The target is a DUF3052 family protein from Actinomycetes.

Target sequence: MADVVVLWWREDDGDLFDALTDALTSLADEGVVWLLVPKSGRPGHVEPGDVTEVAPTAGLSQTSSISAAKDWSGIRLVTPKAARSKR

Starting nanobody binder, numbered sequentially along the chain: QVQLQESGGGLVQAGGSLRVSCAASGRTSDINIMAWFRQAPGKEREFLAAMVLEELPVYGDSVRGRFTISRDYAKNSVDLQLDGLRPEDTAVYYCAAVLGPRVVSLGNLEGYWGQGTQVTVSS

The predicted pose of the binder on its target:
């Protein structure tokens, strides 16, 4: 069964690659990670380009980025299997 | 310290629609996620949708775009609109709320749970 992990991450929480690979250990093969990052101008903000560069190295594809709250963006990251249609 | 009350369940014919609502009371300011699950007899509890923080909807794969989560600020509730209902959607629908943690798996959610509301879809 596919699973969803929600992960709050700030710039000073360490290495994004490590955070994503740790989240993946909790996911089924067809899982989705919703990465919540502070918006520009907020403490711990994360540049969108940093996520775009790192996610593929962890085996994840970004499919969308939308606002989650005044201070938070939500970035949807999928595994290759989760991107496929189910029959 | 947080209580959840589901409402809006009932009997509906296949192809019909229902809206289920989850109202939270108590110390609600720390709730980060309000989520909907369902459980049919003899089956595992299944994640349907979550409202993450204020405005981020997150959906499970099984709903196929038929279910929509939203906030109703007038009622202070998180609602799940169930469209295109089929007999296999028959289940108890549960609301859950999560406070505080930085990492949450929606497949194995720990938090506060409501008592559930029955949705029955007849052919």
């Amino acid at each position: 069964m596919a699973d969803v992990v929600v992960l709050w991450w700030r710039e000073d929480d360490g290495d994004l690659f490590d955070a994503l690979t740790d989240a993946l250990t909790s996911l089924a093969d067809e899982g989705v990670v919703w990465l919540l990052v502070p918006k520009s101008g907020r403490p711990g903000h994360v540049e969108p380009g940093d996520v775009t560069e790192v996610a593929p190295t962890a085996g994840l594809s970004q499919t969308s980025s939308i606002s989650a709250a005044k201070d938070w963006s939500g970035i949807r990251l999928v595994t290759p299997k989760a991107a496929r249609s189910k029959r | 310290q947080v209580q959840l009350q589901e409402s809006g369940g009932g009997l509906v014919q296949a192809g019909g629609s229902l809206r289920v609502s989850c109202a939270a009371s108590g110390r609600t300011s720390d709730i980060n996620i309000m989520a909907w699950f369902r459980q049919a007899p003899g089956k595992e509890r299944e994640f349907l949708a979550a409202m993450v923080l204020e405005e981020l909807p997150v959906y499970g794969d099984s709903v196929r775009g038929r279910f929509t989560i939203s906030r109703d600020y007038a009622k202070n509730s998180v609602d799940l609109q169930l469209d295109g209902l089929r007999p296999e959607d028959t289940a108890v629908y549960y609301c859950a709320a999560v406070l505080g943690p930085r990492v949450v798996s929606l497949g194995n959610l720990e938090g506060y749970w409501g008592q559930g509301t029955q949705v029955t879809v007849s052919s």

All structures here are computed, and each reported change in binding reflects how a structure prediction model judges the interface, with nothing measured.

The first mutant is I33R/L53M/G107S. Binder I33, in CDR1, packs against target V6 and W8; L53, in CDR2, against target W8, L36, A68, A69 and W72; and G107, in CDR3, only grazes target V4. The combination is predicted to be very harmful, and the model cannot place the binder reliably. A charged arginine on a nonpolar patch is a plausible cause, though the three substitutions cannot be separated.

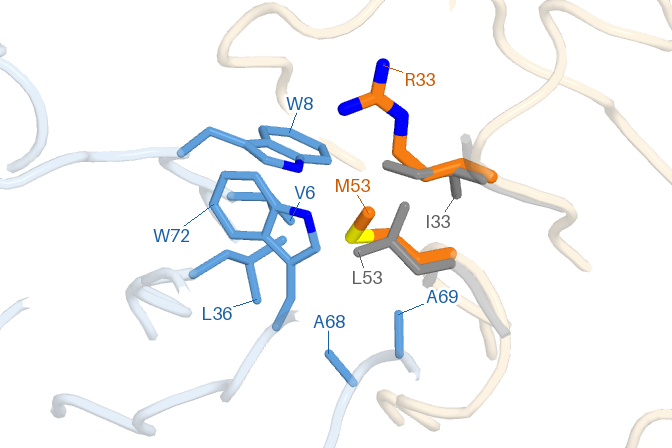
I33R and L53M near target V6, W8, L36 and W72, with old side chains gray, new ones orange and target residues blue. Dashes in these pictures mark polar contacts in a single prediction; the text goes by what most predictions agree on, which may be fewer bonds.

L56Y changes a CDR2 leucine that rests on target W34, I66 and A68. This mutant is far less likely to bind, by the model, and has no dependable pose. The site probably has little room for a large ring with a polar tip.

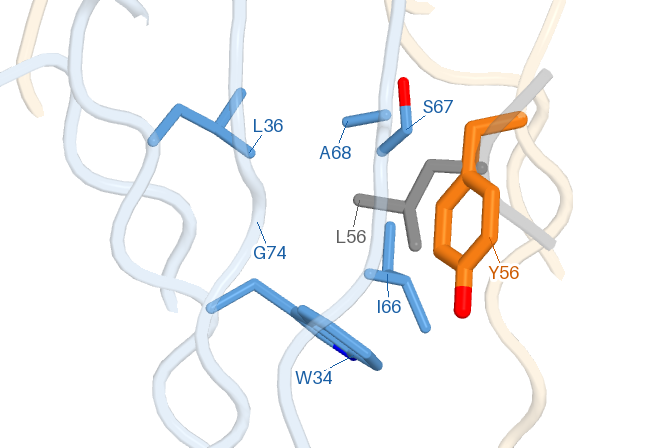
L56Y beside target W34, I66 and A68.

S105D/L106R moves to CDR3. S105 brushes target V4 and V5, while L106 pairs its backbone with target V4 and packs on V4 and V6. The pair is predicted to destabilize the complex severely, leaving the binder's position uncertain. Both substitutions bring charge to a valine-rich strand, which probably cannot compensate for the water those charges would lose.

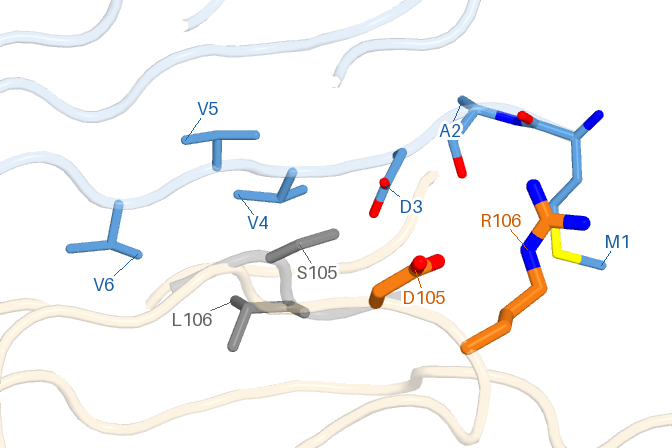
S105D/L106R, overlaid on the earlier design's pose, near target V4, V5 and V6.

L106W puts a large aromatic in place of the same leucine on target V4 and V6. The predicted effect is very harmful. W106 still packs on V4 and hydrogen-bonds to its backbone, but no longer packs on V6. Binder I33 also loses V6, and binder E55 loses target S67, suggesting that the bulk disturbs neighboring loops.

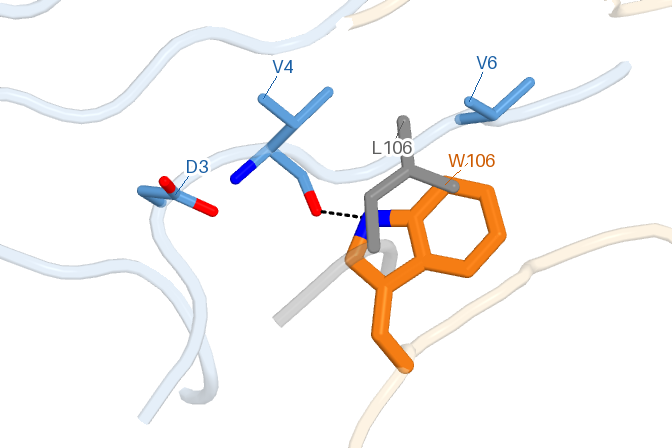
L106W with target D3, V4 and V6.

L53Y/L56F/S105M replaces the CDR2 leucines, which cover the target surface around W8, W72 and W34, and the serine near target V4 and V5. By the model, binding becomes much less likely, with no trustworthy pose. Two new rings may overcrowd CDR2, although S105M could contribute.

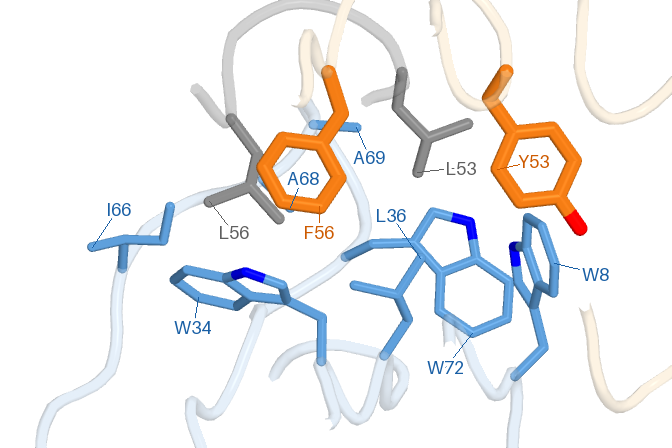
L53Y and L56F among target W8, W34, I66 and W72.

G107N adds a side chain where glycine hardly reaches target V4. It is predicted to be helpful, and G107N becomes the best design so far. N107 packs on target A2 and D3 and hydrogen-bonds to the backbone of D3 and V4. Its amide likely satisfies exposed backbone groups at the start of the target strand. The gain comes despite binder R64 now lying near the like-charged target R76.

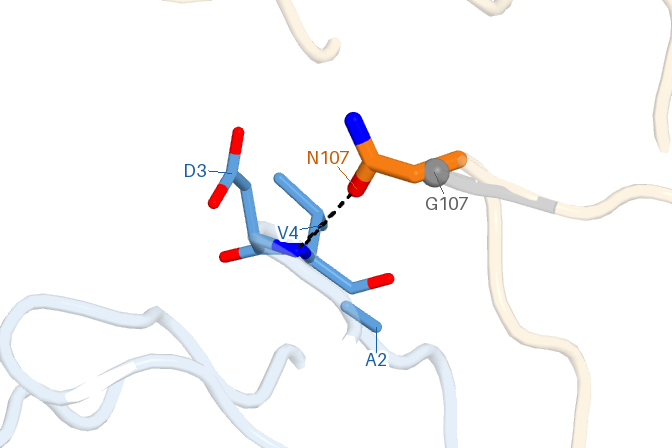
G107N next to target A2, D3 and V4.

On that background, L53I/L56N alters the leucine against target W8 and W72 and the one against target W34 and I66. The mutant is predicted to be strongly destabilizing, and no credible pose emerges. Isoleucine branches closer to the backbone and asparagine is polar, so either could spoil the nonpolar fit.

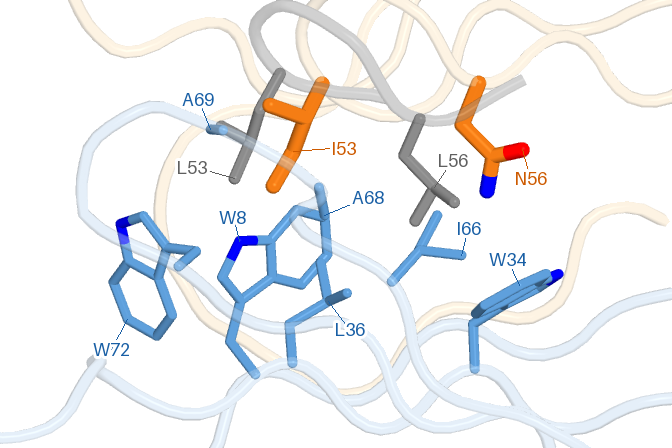
L53I/L56N with target W8, W34, I66 and W72.

In R102A/V104I, the old R102 packs on target W8 and pairs with its backbone, while V104 pairs with the backbone of target V6. The model finds this mutant less likely to bind. I104 keeps its hydrogen bond and reaches W8, and binder V103 gains target L7, but A102 has only faint contact. Losing the hold of position 102 on W8 may outweigh the added packing.

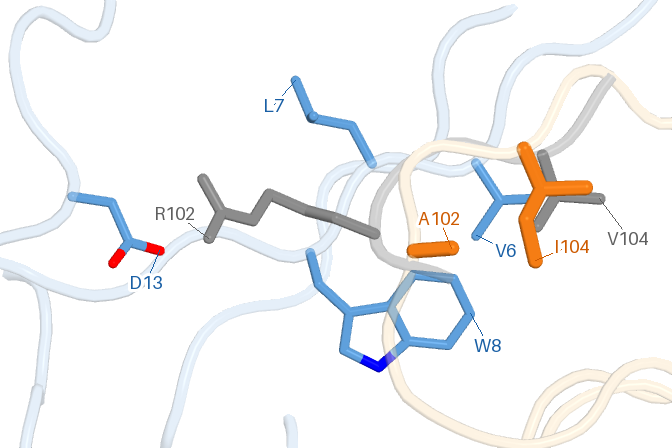
R102A/V104I along target V6, L7 and W8.

L53G/E55T/L56Y changes both CDR2 leucines along with E55, which hydrogen-bonds to target S67, pairs with the A68 backbone and packs on S67 through A69. A large destabilization is predicted, and the pose is unresolved. L56Y alone could account for this, and glycine also removes the side chain that covered target W8 and W72.

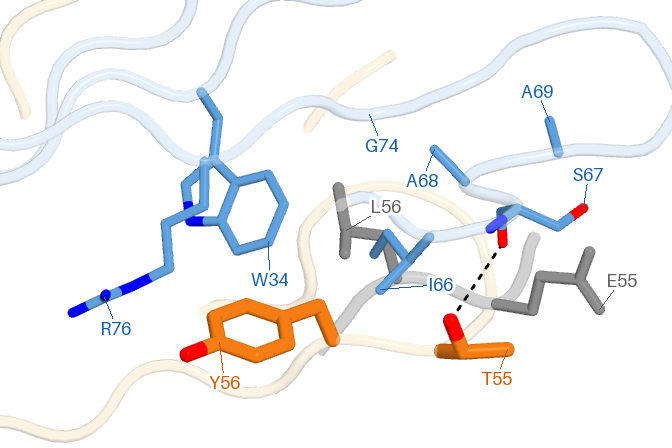
E55T and L56Y near target W34, I66, S67 and A68.

I33M/L56I/R102K conserves the chemical class of three residues: I33 on target V6 and W8, L56 on target W34, I66 and A68, and R102 on W8. It is predicted to be very harmful. I56 keeps the leucine's partners, but M33 and K102 make only glancing contact. Binder E55 and N107 lose hydrogen bonds to target S67 and V4, while binder P101 and V103 gain some packing. Shape seems to matter as well as class, though no single substitution can be blamed.

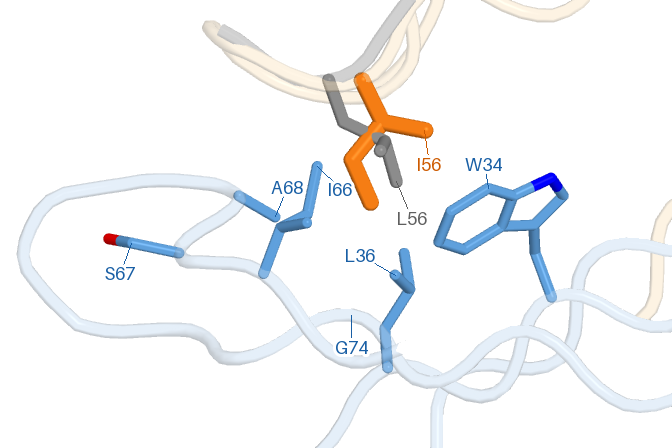
L56I against target W34, I66 and A68.

Next is E55R/V103M/N107Q. E55 lies along target S67 to A69, V103 only skims target V5 to L7, and N107 bonds to the backbone of target D3 and V4. Together they are predicted to stabilize the complex, and all three carry into the best design so far. R55 keeps the bonds to S67 and A68 and adds one to the S67 backbone, despite the nearby positive charge of target K39. M103 packs on target V5, L7 and A23, and Q107 bonds to the target A2 backbone. Binder P101 and V104 gain packing, while I33 and L53 lose some. Methionine's longer nonpolar reach is an appealing explanation, but the credit cannot be divided.

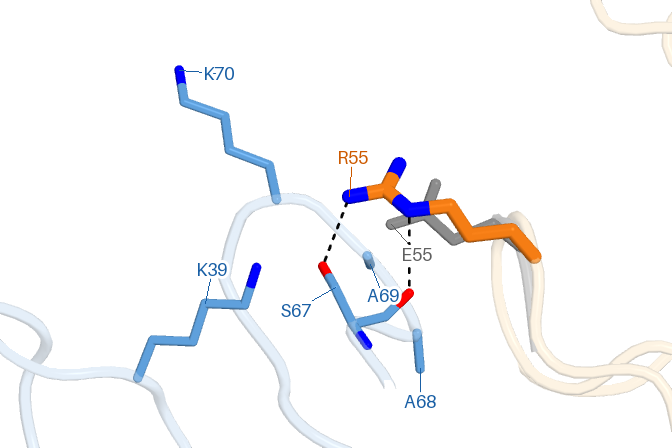
E55R near target K39, S67, A68 and A69.

V52A shortens a CDR2 valine that packs on target V6, W8 and L36. Binding is less likely, by the model. A52 scarcely reaches L36 and A68. Binder I33 and L53 regain contacts with target W8 and L36, but binder R102 loses its bond to W8 and V104 its packing on V6. Alanine probably leaves this nonpolar site underfilled.

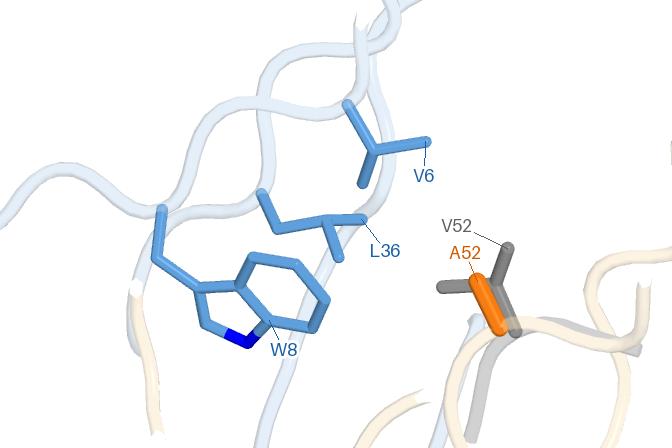
V52A facing target V6, W8 and L36.

R55I/L56Q replaces the arginine bonded to target S67 and A68 and the leucine on target W34, I66 and A68. The prediction is a large loss of stability. I55 now takes over the leucine's partners and lacks the arginine's hydrogen bonds, while Q56 is left at the edge of I66. The loop appears to shift to keep a nonpolar residue on that patch, at the cost of its backbone pairing.

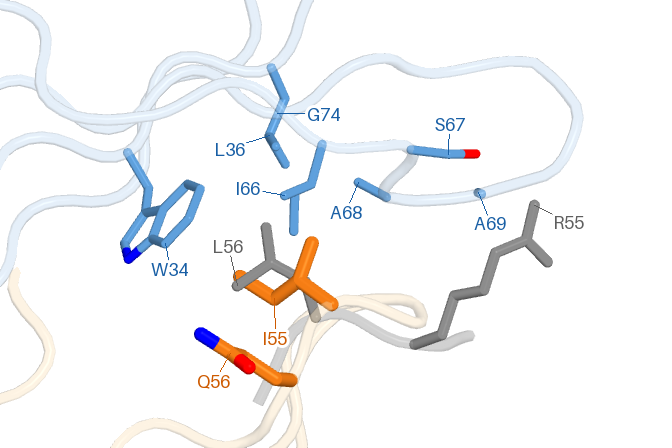
R55I/L56Q with target W34, I66, S67 and A68.

V52I/V104T enlarges the valine on target V6, W8 and L36 and adds a hydroxyl to the position that packs on and pairs with V6. This mutant is more likely to bind, by the model, and becomes the best design so far. I52 keeps the same partners, T104 retains the backbone bond but not the packing, and binder Q107 gains a bond to the target D3 backbone. Better filling at 52 would fit the alanine result, though neither substitution is tested alone.

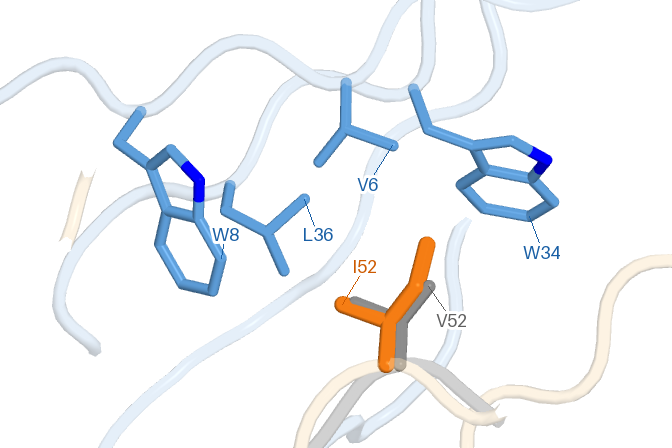
V52I among target V6, W8 and L36.

I52F/R55D/R102Y changes the isoleucine on target V6, W8 and L36, the arginine along target S67 to A69, and the arginine hydrogen-bonded to W8. It is predicted to be severely harmful, and the model settles on no clear pose. Phenylalanine may overfill the site at 52, but the loss of either arginine could also matter.

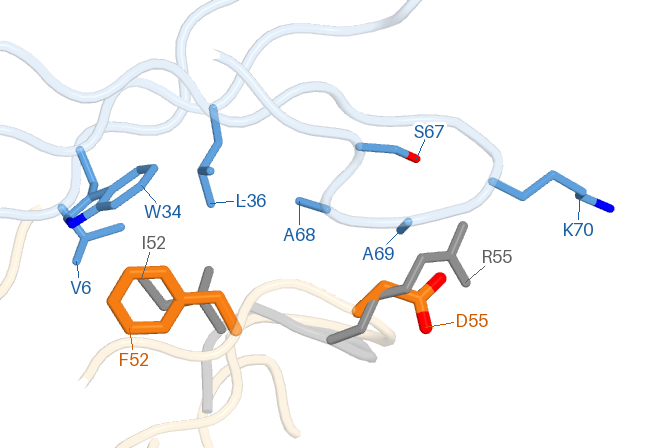
I52F and R55D near target V6, L36, S67 and A68.

In L53T/R55Q/S105D, the old L53 packs on target W8, A68, A69 and W72, R55 bonds to target S67 and A68, and S105 has marginal contact with target A2, V4 and V5. The model predicts a much less stable complex. T53 bonds to the A68 backbone but leaves both tryptophans, Q55 loses S67, and binder E54 loses its pairing with A68. D105 packs on A2, and binder R102 gains a salt bridge to target D13. These additions apparently cannot make up for the weakened CDR2 contacts.

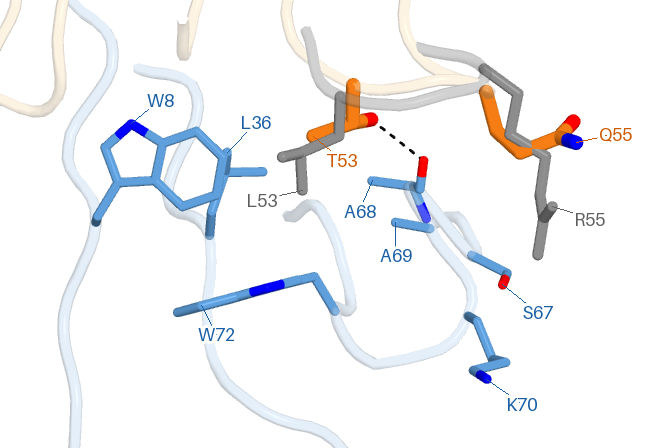
L53T and R55Q with target W8, S67, A68 and W72.

L56S/R102N replaces the leucine on target W34, I66 and A68 and the arginine bonded to target W8. The mutant is far less likely to bind, by the model, which finds no convincing pose. Serine would probably leave the W34 patch uncovered, and asparagine may add to the loss.

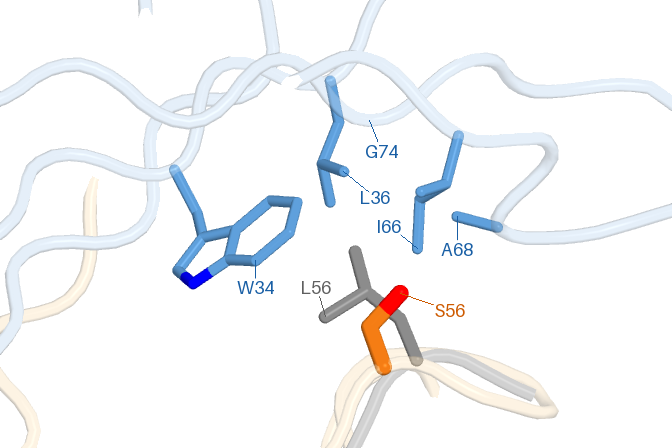
L56S beside target W34, I66 and A68.

The best design overall carries V52I/E55R/V103M/V104T/G107Q. It has a confidently modelled interface and is predicted to bind far better than the starting nanobody.

Its sequence: QVQLQESGGGLVQAGGSLRVSCAASGRTSDINIMAWFRQAPGKEREFLAAMILERLPVYGDSVRGRFTISRDYAKNSVDLQLDGLRPEDTAVYYCAAVLGPRMTSLQNLEGYWGQGTQVTVSS

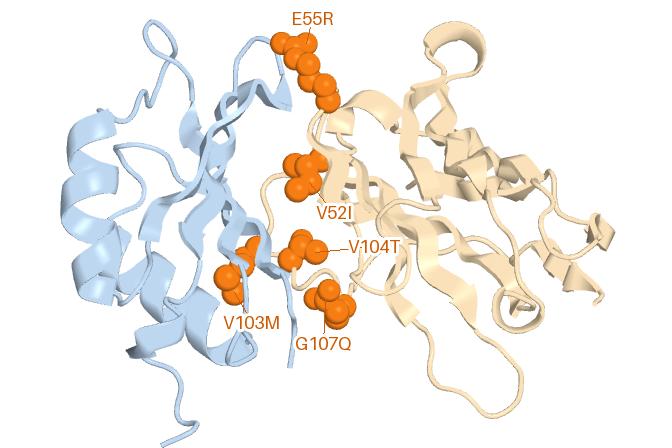
The final complex, with the target pale blue, the binder pale orange and side chains that differ from the start as orange spheres.

The predictions favor a binder that pairs with two target strands and covers the nonpolar surface between them. Binder positions 54 and 55 pair with the backbone of target A68, and 104 and 106 with target V6 and V4. The packing calls for medium-sized aliphatic side chains: isoleucine at 33, isoleucine or valine at 52, and leucine at 53, 56 and 106, against target V4, V6, W8, W34, L36, I66 and W72.

Around that core, the model favors an amide at binder 107 to reach the backbone of target A2 to V4, and a long polar side chain at 55 that bonds to target S67. Arginine stays at 102 against target W8, while methionine at 103 and threonine at 104 have support only in combination with other substitutions.

The clearest things to avoid, by these predictions, are tyrosine at 56, tryptophan at 106 and alanine at 52. Mutants with charged, polar or aromatic replacements in the aliphatic core also fare poorly, as does every one that replaces L53, L56 or R102, although most of that evidence comes from several substitutions made together.